Side-chain swaps in a minibinder against a YkgJ family protein

The target is a YkgJ family cysteine cluster protein from Candidatus Woesearchaeota.

Target sequence: MTIAQVAASARRSLGPYCESECRALCCSKGILPIDAKSQPRFGNPGSFIVLDNGCPHLFASKCRIYQNRPSACREYPIWVRGNTVTLSTGCPGVQSGKFYAHERQLLRLGATVLRQ

Starting binder, the initial template: NRVRREILQLKKFLKSRKNKKEFEEALKEVDKLLELSRDSSTSEKEMKKLLKEFLYKYQFKLFHFQ

Predicted structure:
Amino acid sequence: MTIAQVAASARRSLGPYCESECRALCCSKGILPIDAKSQPRFGNPGSFIVLDNGCPHLFASKCRIYQNRPSACREYPIWVRGNTVTLSTGCPGVQSGKFYAHERQLLRLGATVLRQ
Amino acid sequence: NRVRREILQLKKFLKSRKNKKEFEEALKEVDKLLELSRDSSTSEKEMKKLLKEFLYKYQFKLFHFQ
């Protein structure tokens, strides 16, 4: 498997955890970049929105536009940039050690793995 | 100017964070973007590209930064 494929596998494994244990805390705060495809779903905000009181699409601990999420949400909590993979420490799944096996695979493939 | 207003909004967000040390480098880059936005040789198209690149670079700190 490639580095990108391992990262995608790790992101896919998180779905059950986010629904059952995480309560979608990742959708609560921050700056969310809005790509061109996502503009209509957020009222054409421009380059980003500020998440102060949760995402407008967060309902019952689930994203109601999950299949059409902005690119930033699709990558969260795992960012691949070349040979570097960054795991977000803001994600309870990352903090809980859900990705130790994936991290070992990434290291065997020669990736640099960071937690930020 | 829409892009400059977005950059100013972004600066306001970064300055309001309690963990200012974490965002110091991003604030320096935002100030560079503001300076470039005032330069008549920098087009709005180029400013939009630079802002997009900034958001991509700092995505890991800006999105869910707790």
């Amino acid at each position: 498997m490639t580095i990108a494929q391992v990262a995608a596998s790790a992101r896919r494994s998180l779905g059950p955890y986010c629904e059952s244990e995480c309560r979608a805390l990742c959708c609560s705060k921050g700056i969310l970049p809005i790509d061109a495809k996502s503009q209509p779903r957020f009222g054409n905000p421009g380059s980003f929105i500020v998440l102060d009181n949760g995402c407008p699409h967060l309902f019952a601990s689930k994203c109601r536009i999950y299949q059409n999420r902005p690119s930033a949400c699709r990558e969260y909590p795992i960012w691949v940039r070349g040979n570097t993979v960054t795991l977000s420490t803001g994600c309870p799944g990352v903090q809980s050690g859900k990705f130790y096996a994936h991290e070992r695979q990434l290291l065997r493939l020669g990736a640099t793995v960071l937690r930020q | 100017n829409r892009v400059r207003r977005e950059i100013l909004q972004l600066k306001k967000f970064l300055k309001s964070r309690k963990n200012k040390k974490e965002f110091e480098e991003a604030l320096k880059e935002v100030d560079k973007l503001l300076e470039l936005s005032r330069d008549s040789s920098t087009s709005e198209k180029e400013m939009k590209k630079l802002l997009k690149e900034f958001l991509y670079k700092y995505q890991f700190k800006l999105f869910h930064f707790q």

All structures and effects described here come from a structural model and, though plausible, have not been checked by experiment.

The first variant swaps binder E to T at position 6 and L to N at position 62, and predicted binding is reduced. E6, in the first helix, hydrogen-bonds to the backbone and side chain of target S47, whereas the shorter threonine only rests against target F48. L62, in the third helix, lies against target I31 and shares a backbone hydrogen bond with it. Asparagine gives up both and meets target K29 as the binder shifts. Either loss could be responsible.

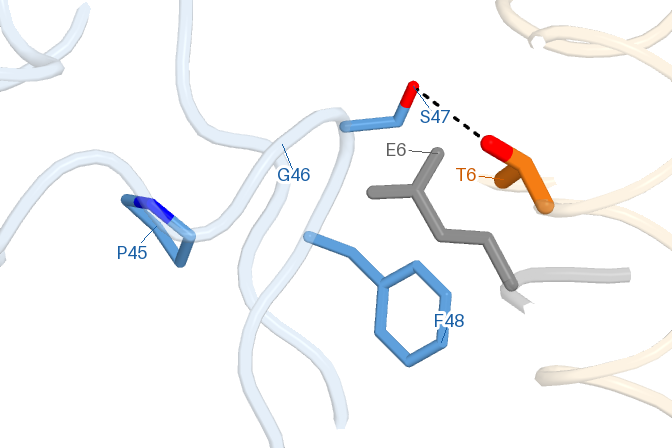
Binder E to T at position 6 near target S47 and F48, with the old side chain gray, the new one orange and target residues blue. Dashes in these pictures mark polar contacts in a single prediction; some don't hold up in repeat predictions, and the text doesn't count them.

Next come E to Y at position 6, F to I at 60 and Q to L at 66. The calculation strongly disfavors them. In the template, binder F60 sits against target W79 and Q116, while the terminal Q66 only grazes the target. The model cannot place this variant reliably, so its contacts are unknown. Replacing the carboxylate beside target S47 with a bulky ring is one possible cause.

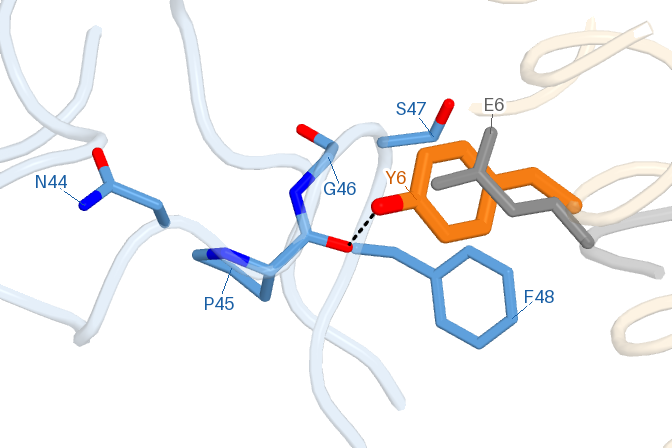
Binder E to Y at position 6, with target P45, S47 and F48.

Swapping E to R at position 6, Q to V at 9 and L to G at 51 is expected to hurt. Arginine hydrogen-bonds to the backbone of target F48 but loses S47. Valine keeps the contact that binder Q9 makes with F48. Glycine removes the side chain that binder L51 lays against S47, and it also tends to destabilize helices. The shared loss of S47 contact may explain the result.

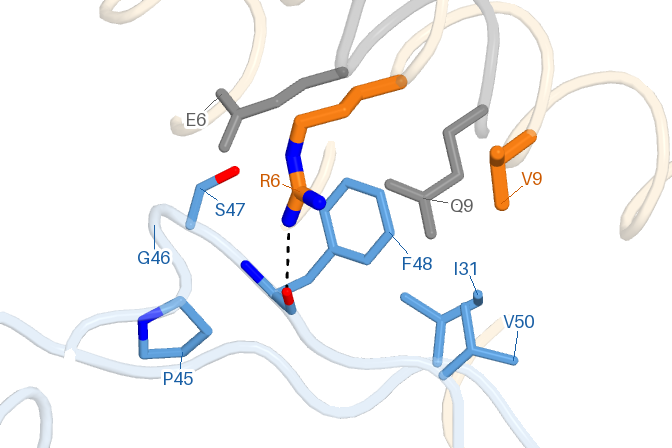
Binder E to R at position 6 and Q to V at 9, with target S47, F48 and V50.

With R to Y at position 2, L to F at 10 and F to M at 13, predicted binding is sharply reduced. These first-helix residues all meet the target in the template: R2 hydrogen-bonds to the backbone of target P45, L10 touches I31 and F48, and F13 covers G30 and I31. No dependable binding arrangement emerges. Positions 10 and 13 remain hydrophobic, so their shape may matter, but neither swap is isolated.

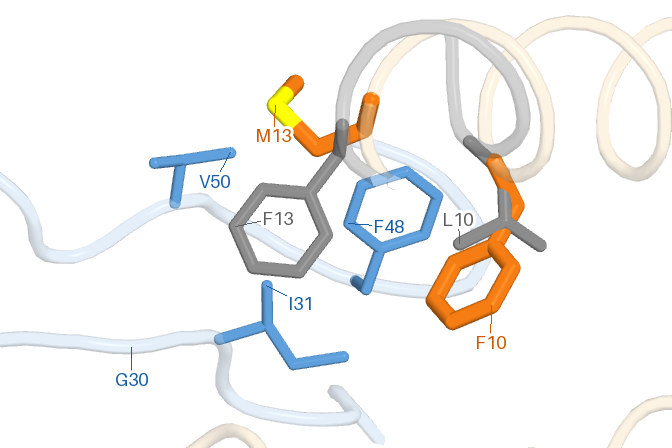
Binder L to F at position 10 and F to M at 13, with target G30, I31 and F48.

The pair L to N at position 51 and F to A at 63 is expected to hurt badly. Binder F63, in the tail after the third helix, nestles among target L32, L51, A72, C73 and Y76. Alanine's methyl group could fill little of that largely hydrophobic site. The model finds no convincing placement, and the missing ring is the likelier cause, although the binder also loses its leucine beside target S47.

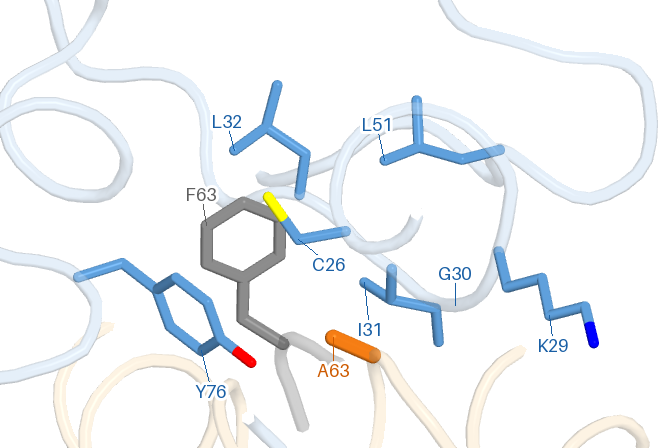
Binder F to A at position 63, with target L32, L51 and Y76.

A lone swap of R to K at position 2 leaves predicted binding essentially unchanged. Lysine keeps the positive charge but loses the hydrogen bond to the backbone of target P45, only skimming N44 and P45. That bond apparently contributes little, and the template keeps arginine.

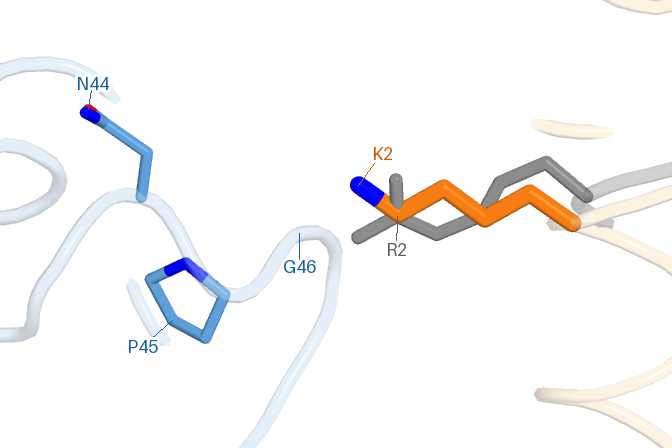
Binder R to K at position 2, with target N44, P45 and G46.

The calculation disfavors the combination of L to T at position 55, F to Y at 60 and Q to K at 66. Binder L55 lies against target P33, S47 and F48, a patch that the smaller, more polar threonine hardly reaches. Tyrosine keeps target W79, adds T86 and hydrogen-bonds to Q116, while lysine makes no lasting contact. Since position 60 gains contacts, the lost leucine packing is the more plausible culprit.

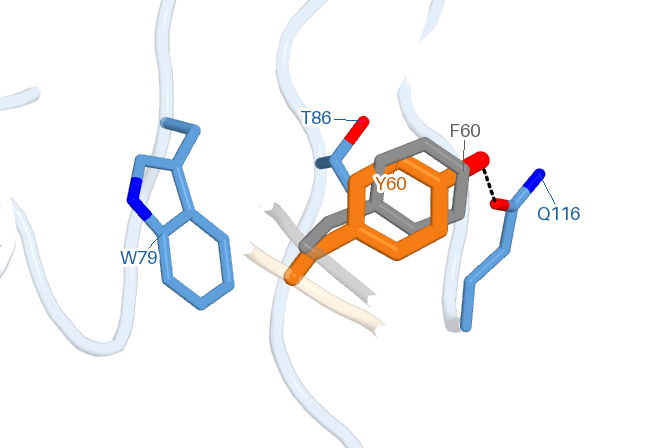
Binder F to Y at position 60, with target W79, T86 and Q116.

Changing E to R at position 22 is neutral in the calculation. This second-helix glutamate has no consistent contact with the target, and arginine merely brushes target T89 and Q116. The position seems too peripheral for a charge reversal to matter, and the swap is not kept.

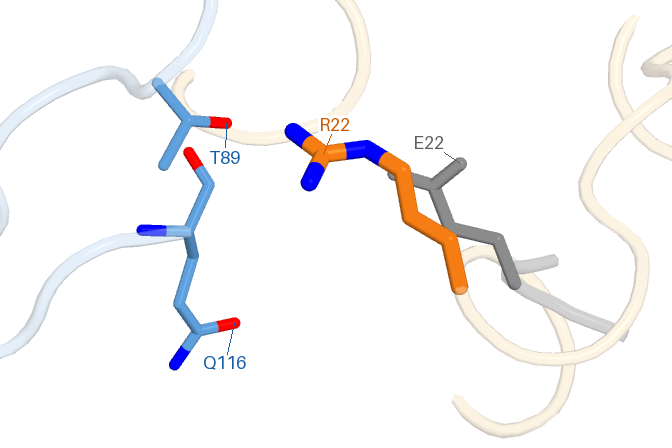
Binder E to R at position 22, with target T89 and Q116.

With F to W at position 60, predicted binding is about the same. Tryptophan meets target W79 and Q116, just as phenylalanine does. There appears to be room for a larger ring but no reward for it, and the template stays as it is.

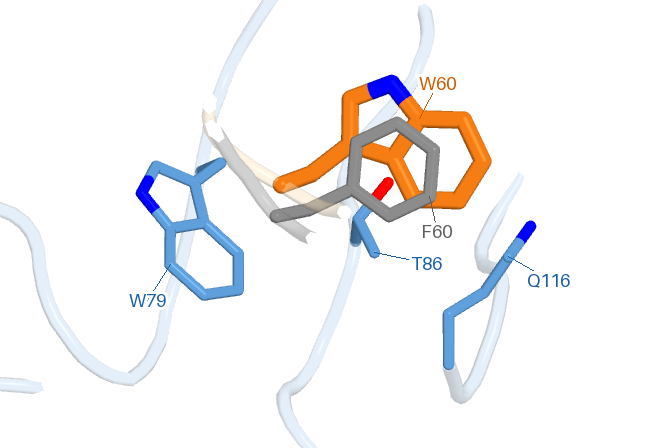
Binder F to W at position 60, with target W79, T86 and Q116.

Two conservative swaps, L to I at position 55 and Y to F at 56, reduce predicted binding. Isoleucine keeps target P33 and F48 but loses S47, as does binder L51. Phenylalanine retains the tyrosine's contact with target R81 and adds W79. Isoleucine and threonine both branch close to the backbone, which may suit position 55 poorly, though the missing hydroxyl at 56 could also contribute.

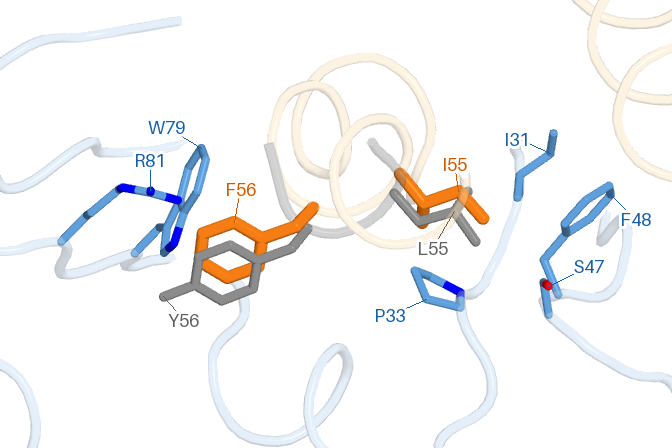
Binder L to I at position 55 and Y to F at 56, with target P33, S47, F48, W79 and R81.

On its own, E to A at position 6 is expected to hurt. Alanine still touches target F48, but the hydrogen bonds and packing with S47 disappear, and no other contact changes. This isolates the glutamate's value. Its length and carboxylate oxygens probably let it accept hydrogen bonds from the serine's backbone and hydroxyl together.

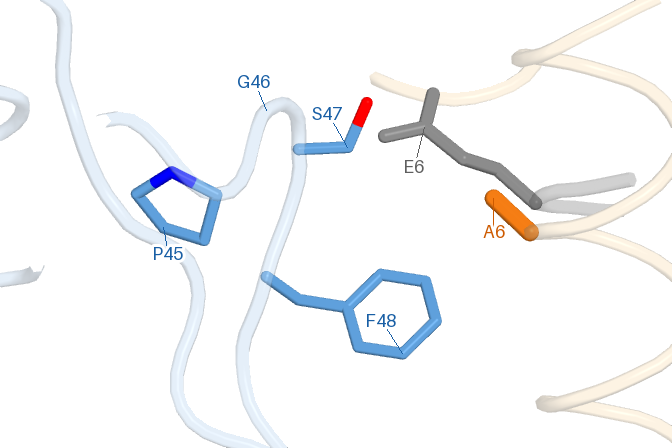
Binder E to A at position 6, with target G46, S47 and F48.

When E to Y at position 6 is paired with Q to D at 66, predicted binding is greatly reduced. Again the model cannot settle on a placement. Binder Q66 has little contact to lose, and both tyrosine variants fare poorly with different accompanying swaps. This points toward a ring fitting badly beside target S47.

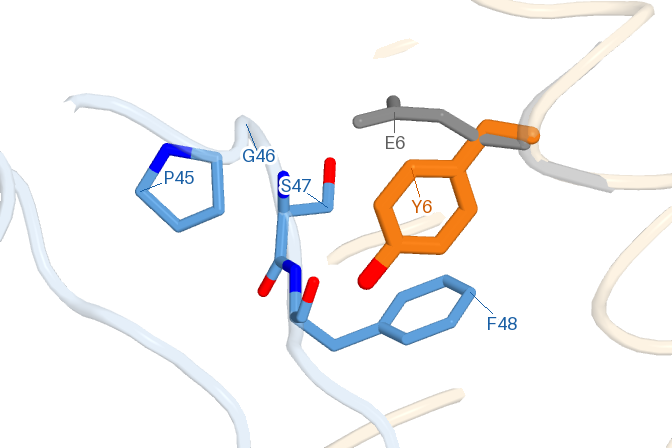
Binder E to Y at position 6, with the variant overlaid on the template's pose near target S47 and F48.

For F to A at position 65, predicted binding is improved. The phenylalanine in the binder's tail lies against target K29 and G30, which alanine scarcely touches. Meanwhile binder F63 gains contact with target W79, and binder R2 loses its bond to P45. Removing one ring may let the other seat better, so a side chain that touches the target is not necessarily helping. This variant becomes the template.

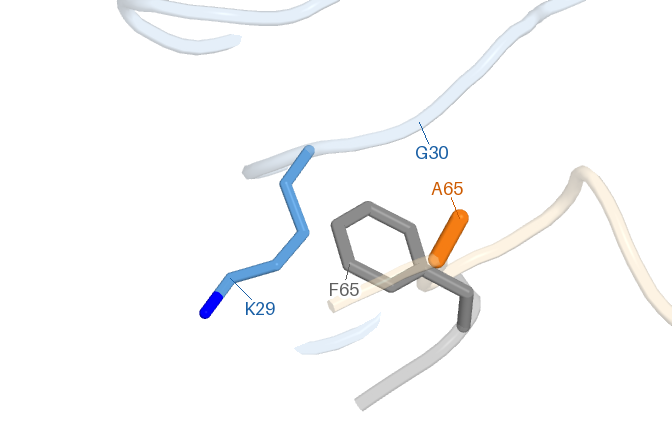
Binder F to A at position 65, with target K29 and G30.

Swapping L to E at position 10 and F to L at 60 is strongly disfavored by the calculation. In the new template, binder F60 touches target W79, T86 and Q116, and L10 lies on I31 and F48. The variant has no trustworthy placement. A charge against that hydrophobic pair should be costly, making position 10 the main suspect, although the swaps cannot be separated.

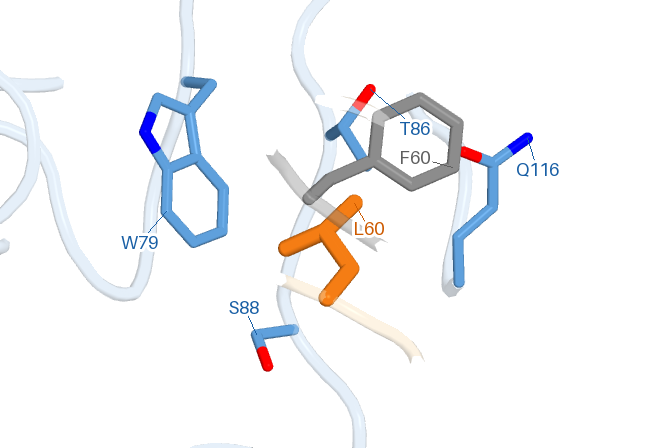
Binder F to L at position 60, with target W79, T86 and Q116.

Predicted binding is effectively unchanged by Q to S at position 59. The glutamine, in the third helix, touches target A72 and W79 and hydrogen-bonds to E75 and the backbone of A72. Serine trades all of this for a hydrogen bond to target R81. Either the new bond compensates or the old contacts are worth little. The template retains glutamine.

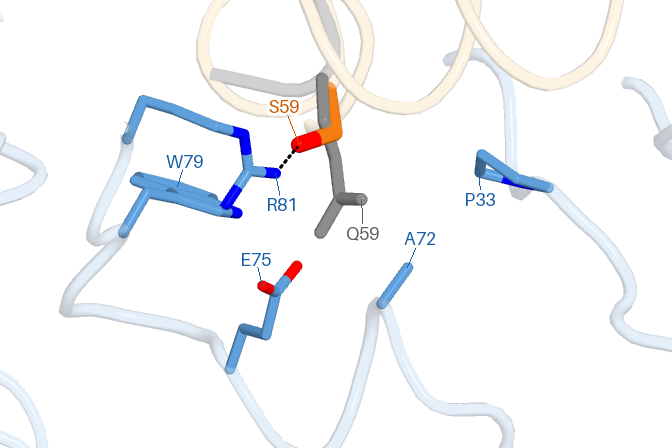
Binder Q to S at position 59, with target A72, E75, W79 and R81.

Together, E to F at position 6 and A to Q at 65 are expected to hurt severely. The model gives no reliable arrangement to inspect. Phenylalanine's side chain cannot reproduce the glutamate's hydrogen bonds to target S47, and the result echoes the tyrosine variants. Restoring bulk beside target K29 and G30 may add to the cost.

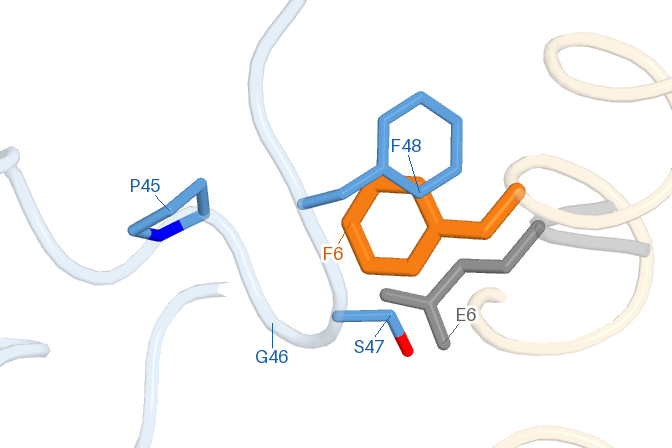
Binder E to F at position 6, with target P45, S47 and F48.

The calculation favors F to P at position 60 combined with Q to N at 66. Proline keeps target W79 and T86 but leaves Q116, and asparagine drops the contact that Q66 makes with target K29 in this template. Binder Q59 gains target P33 and loses its bond to E75. These contacts do not readily explain the gain. Proline's rigid ring might shape the end of the third helix and position the tail. Both swaps enter the template.

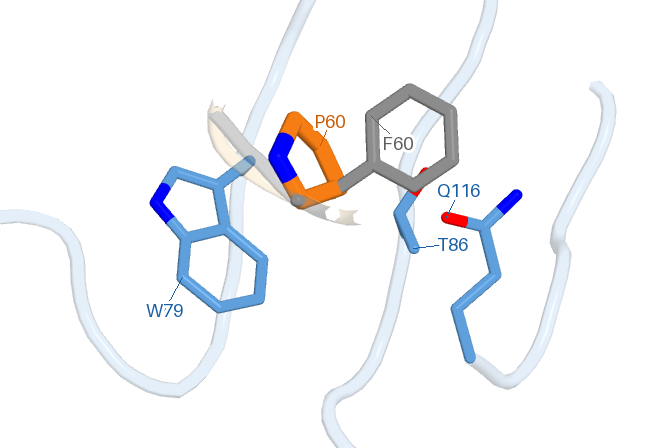
Binder F to P at position 60, with target W79, T86 and Q116.

Swapping K to Q at position 48, Q to T at 59 and H to N at 64 is expected to help. Position 48 makes no sustained target contact either way. Threonine keeps target P33 and W79 but releases A72. In the template, histidine touches target L25, C26 and Y76 and hydrogen-bonds to the backbones of L25 and C26. Asparagine instead lies against K29 and pairs backbones with it, as H64 does in the starting binder. Binder Q9 also gains target V50, while L55 loses P33. The tail may fit better, but no single swap can be credited. All three are kept.

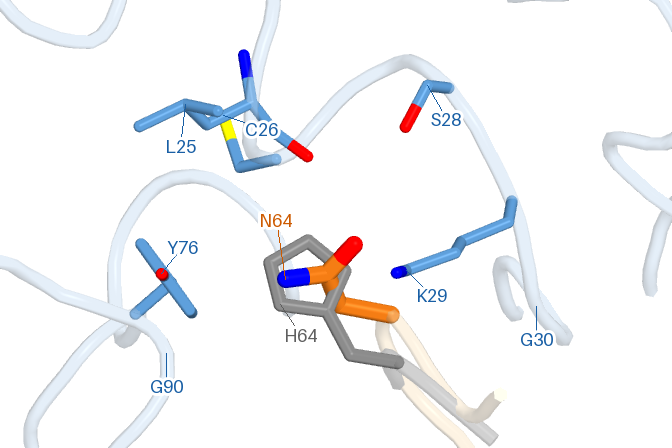
Binder H to N at position 64, with target L25, C26, K29 and Y76.

That variant is the best overall, with predicted binding greatly improved over the start and a confidently modelled interface. It carries Q48, T59, P60, N64, A65 and N66.

Final binder: NRVRREILQLKKFLKSRKNKKEFEEALKEVDKLLELSRDSSTSEKEMQKLLKEFLYKYTPKLFNAN

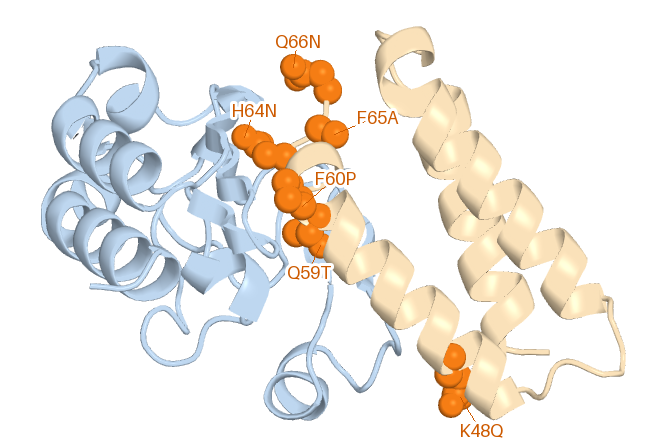
The final complex, with the target pale blue, the binder pale orange and side chains that differ from the start as orange spheres.

Against this target, the predictions favor glutamate at binder position 6, hydrogen-bonding to target S47. Every variant that replaces it fares worse, and those with an aromatic ring there fare far worse. The predictions also favor keeping binder L10 and F13 over target I31 and its neighbors, L51 and L55 against the S47 and F48 loop, L62 paired with I31, and the F63 ring among target C26, L32, A72, C73, Y76 and W79. Evidence for these residues comes from combined swaps, so it is less direct.

Around these anchors, the calculation prefers compact side chains: alanine at binder position 65 and, as parts of combinations, T59 and P60 against target W79 and N64 and N66 beside target K29. Positions 2 and 22 tolerate the swaps tried. The changes to avoid, on these predictions, are losing the carboxylate at 6, adding a charge at 10, using threonine or isoleucine at 55, removing the ring at 63 and keeping a bulky phenylalanine at 65.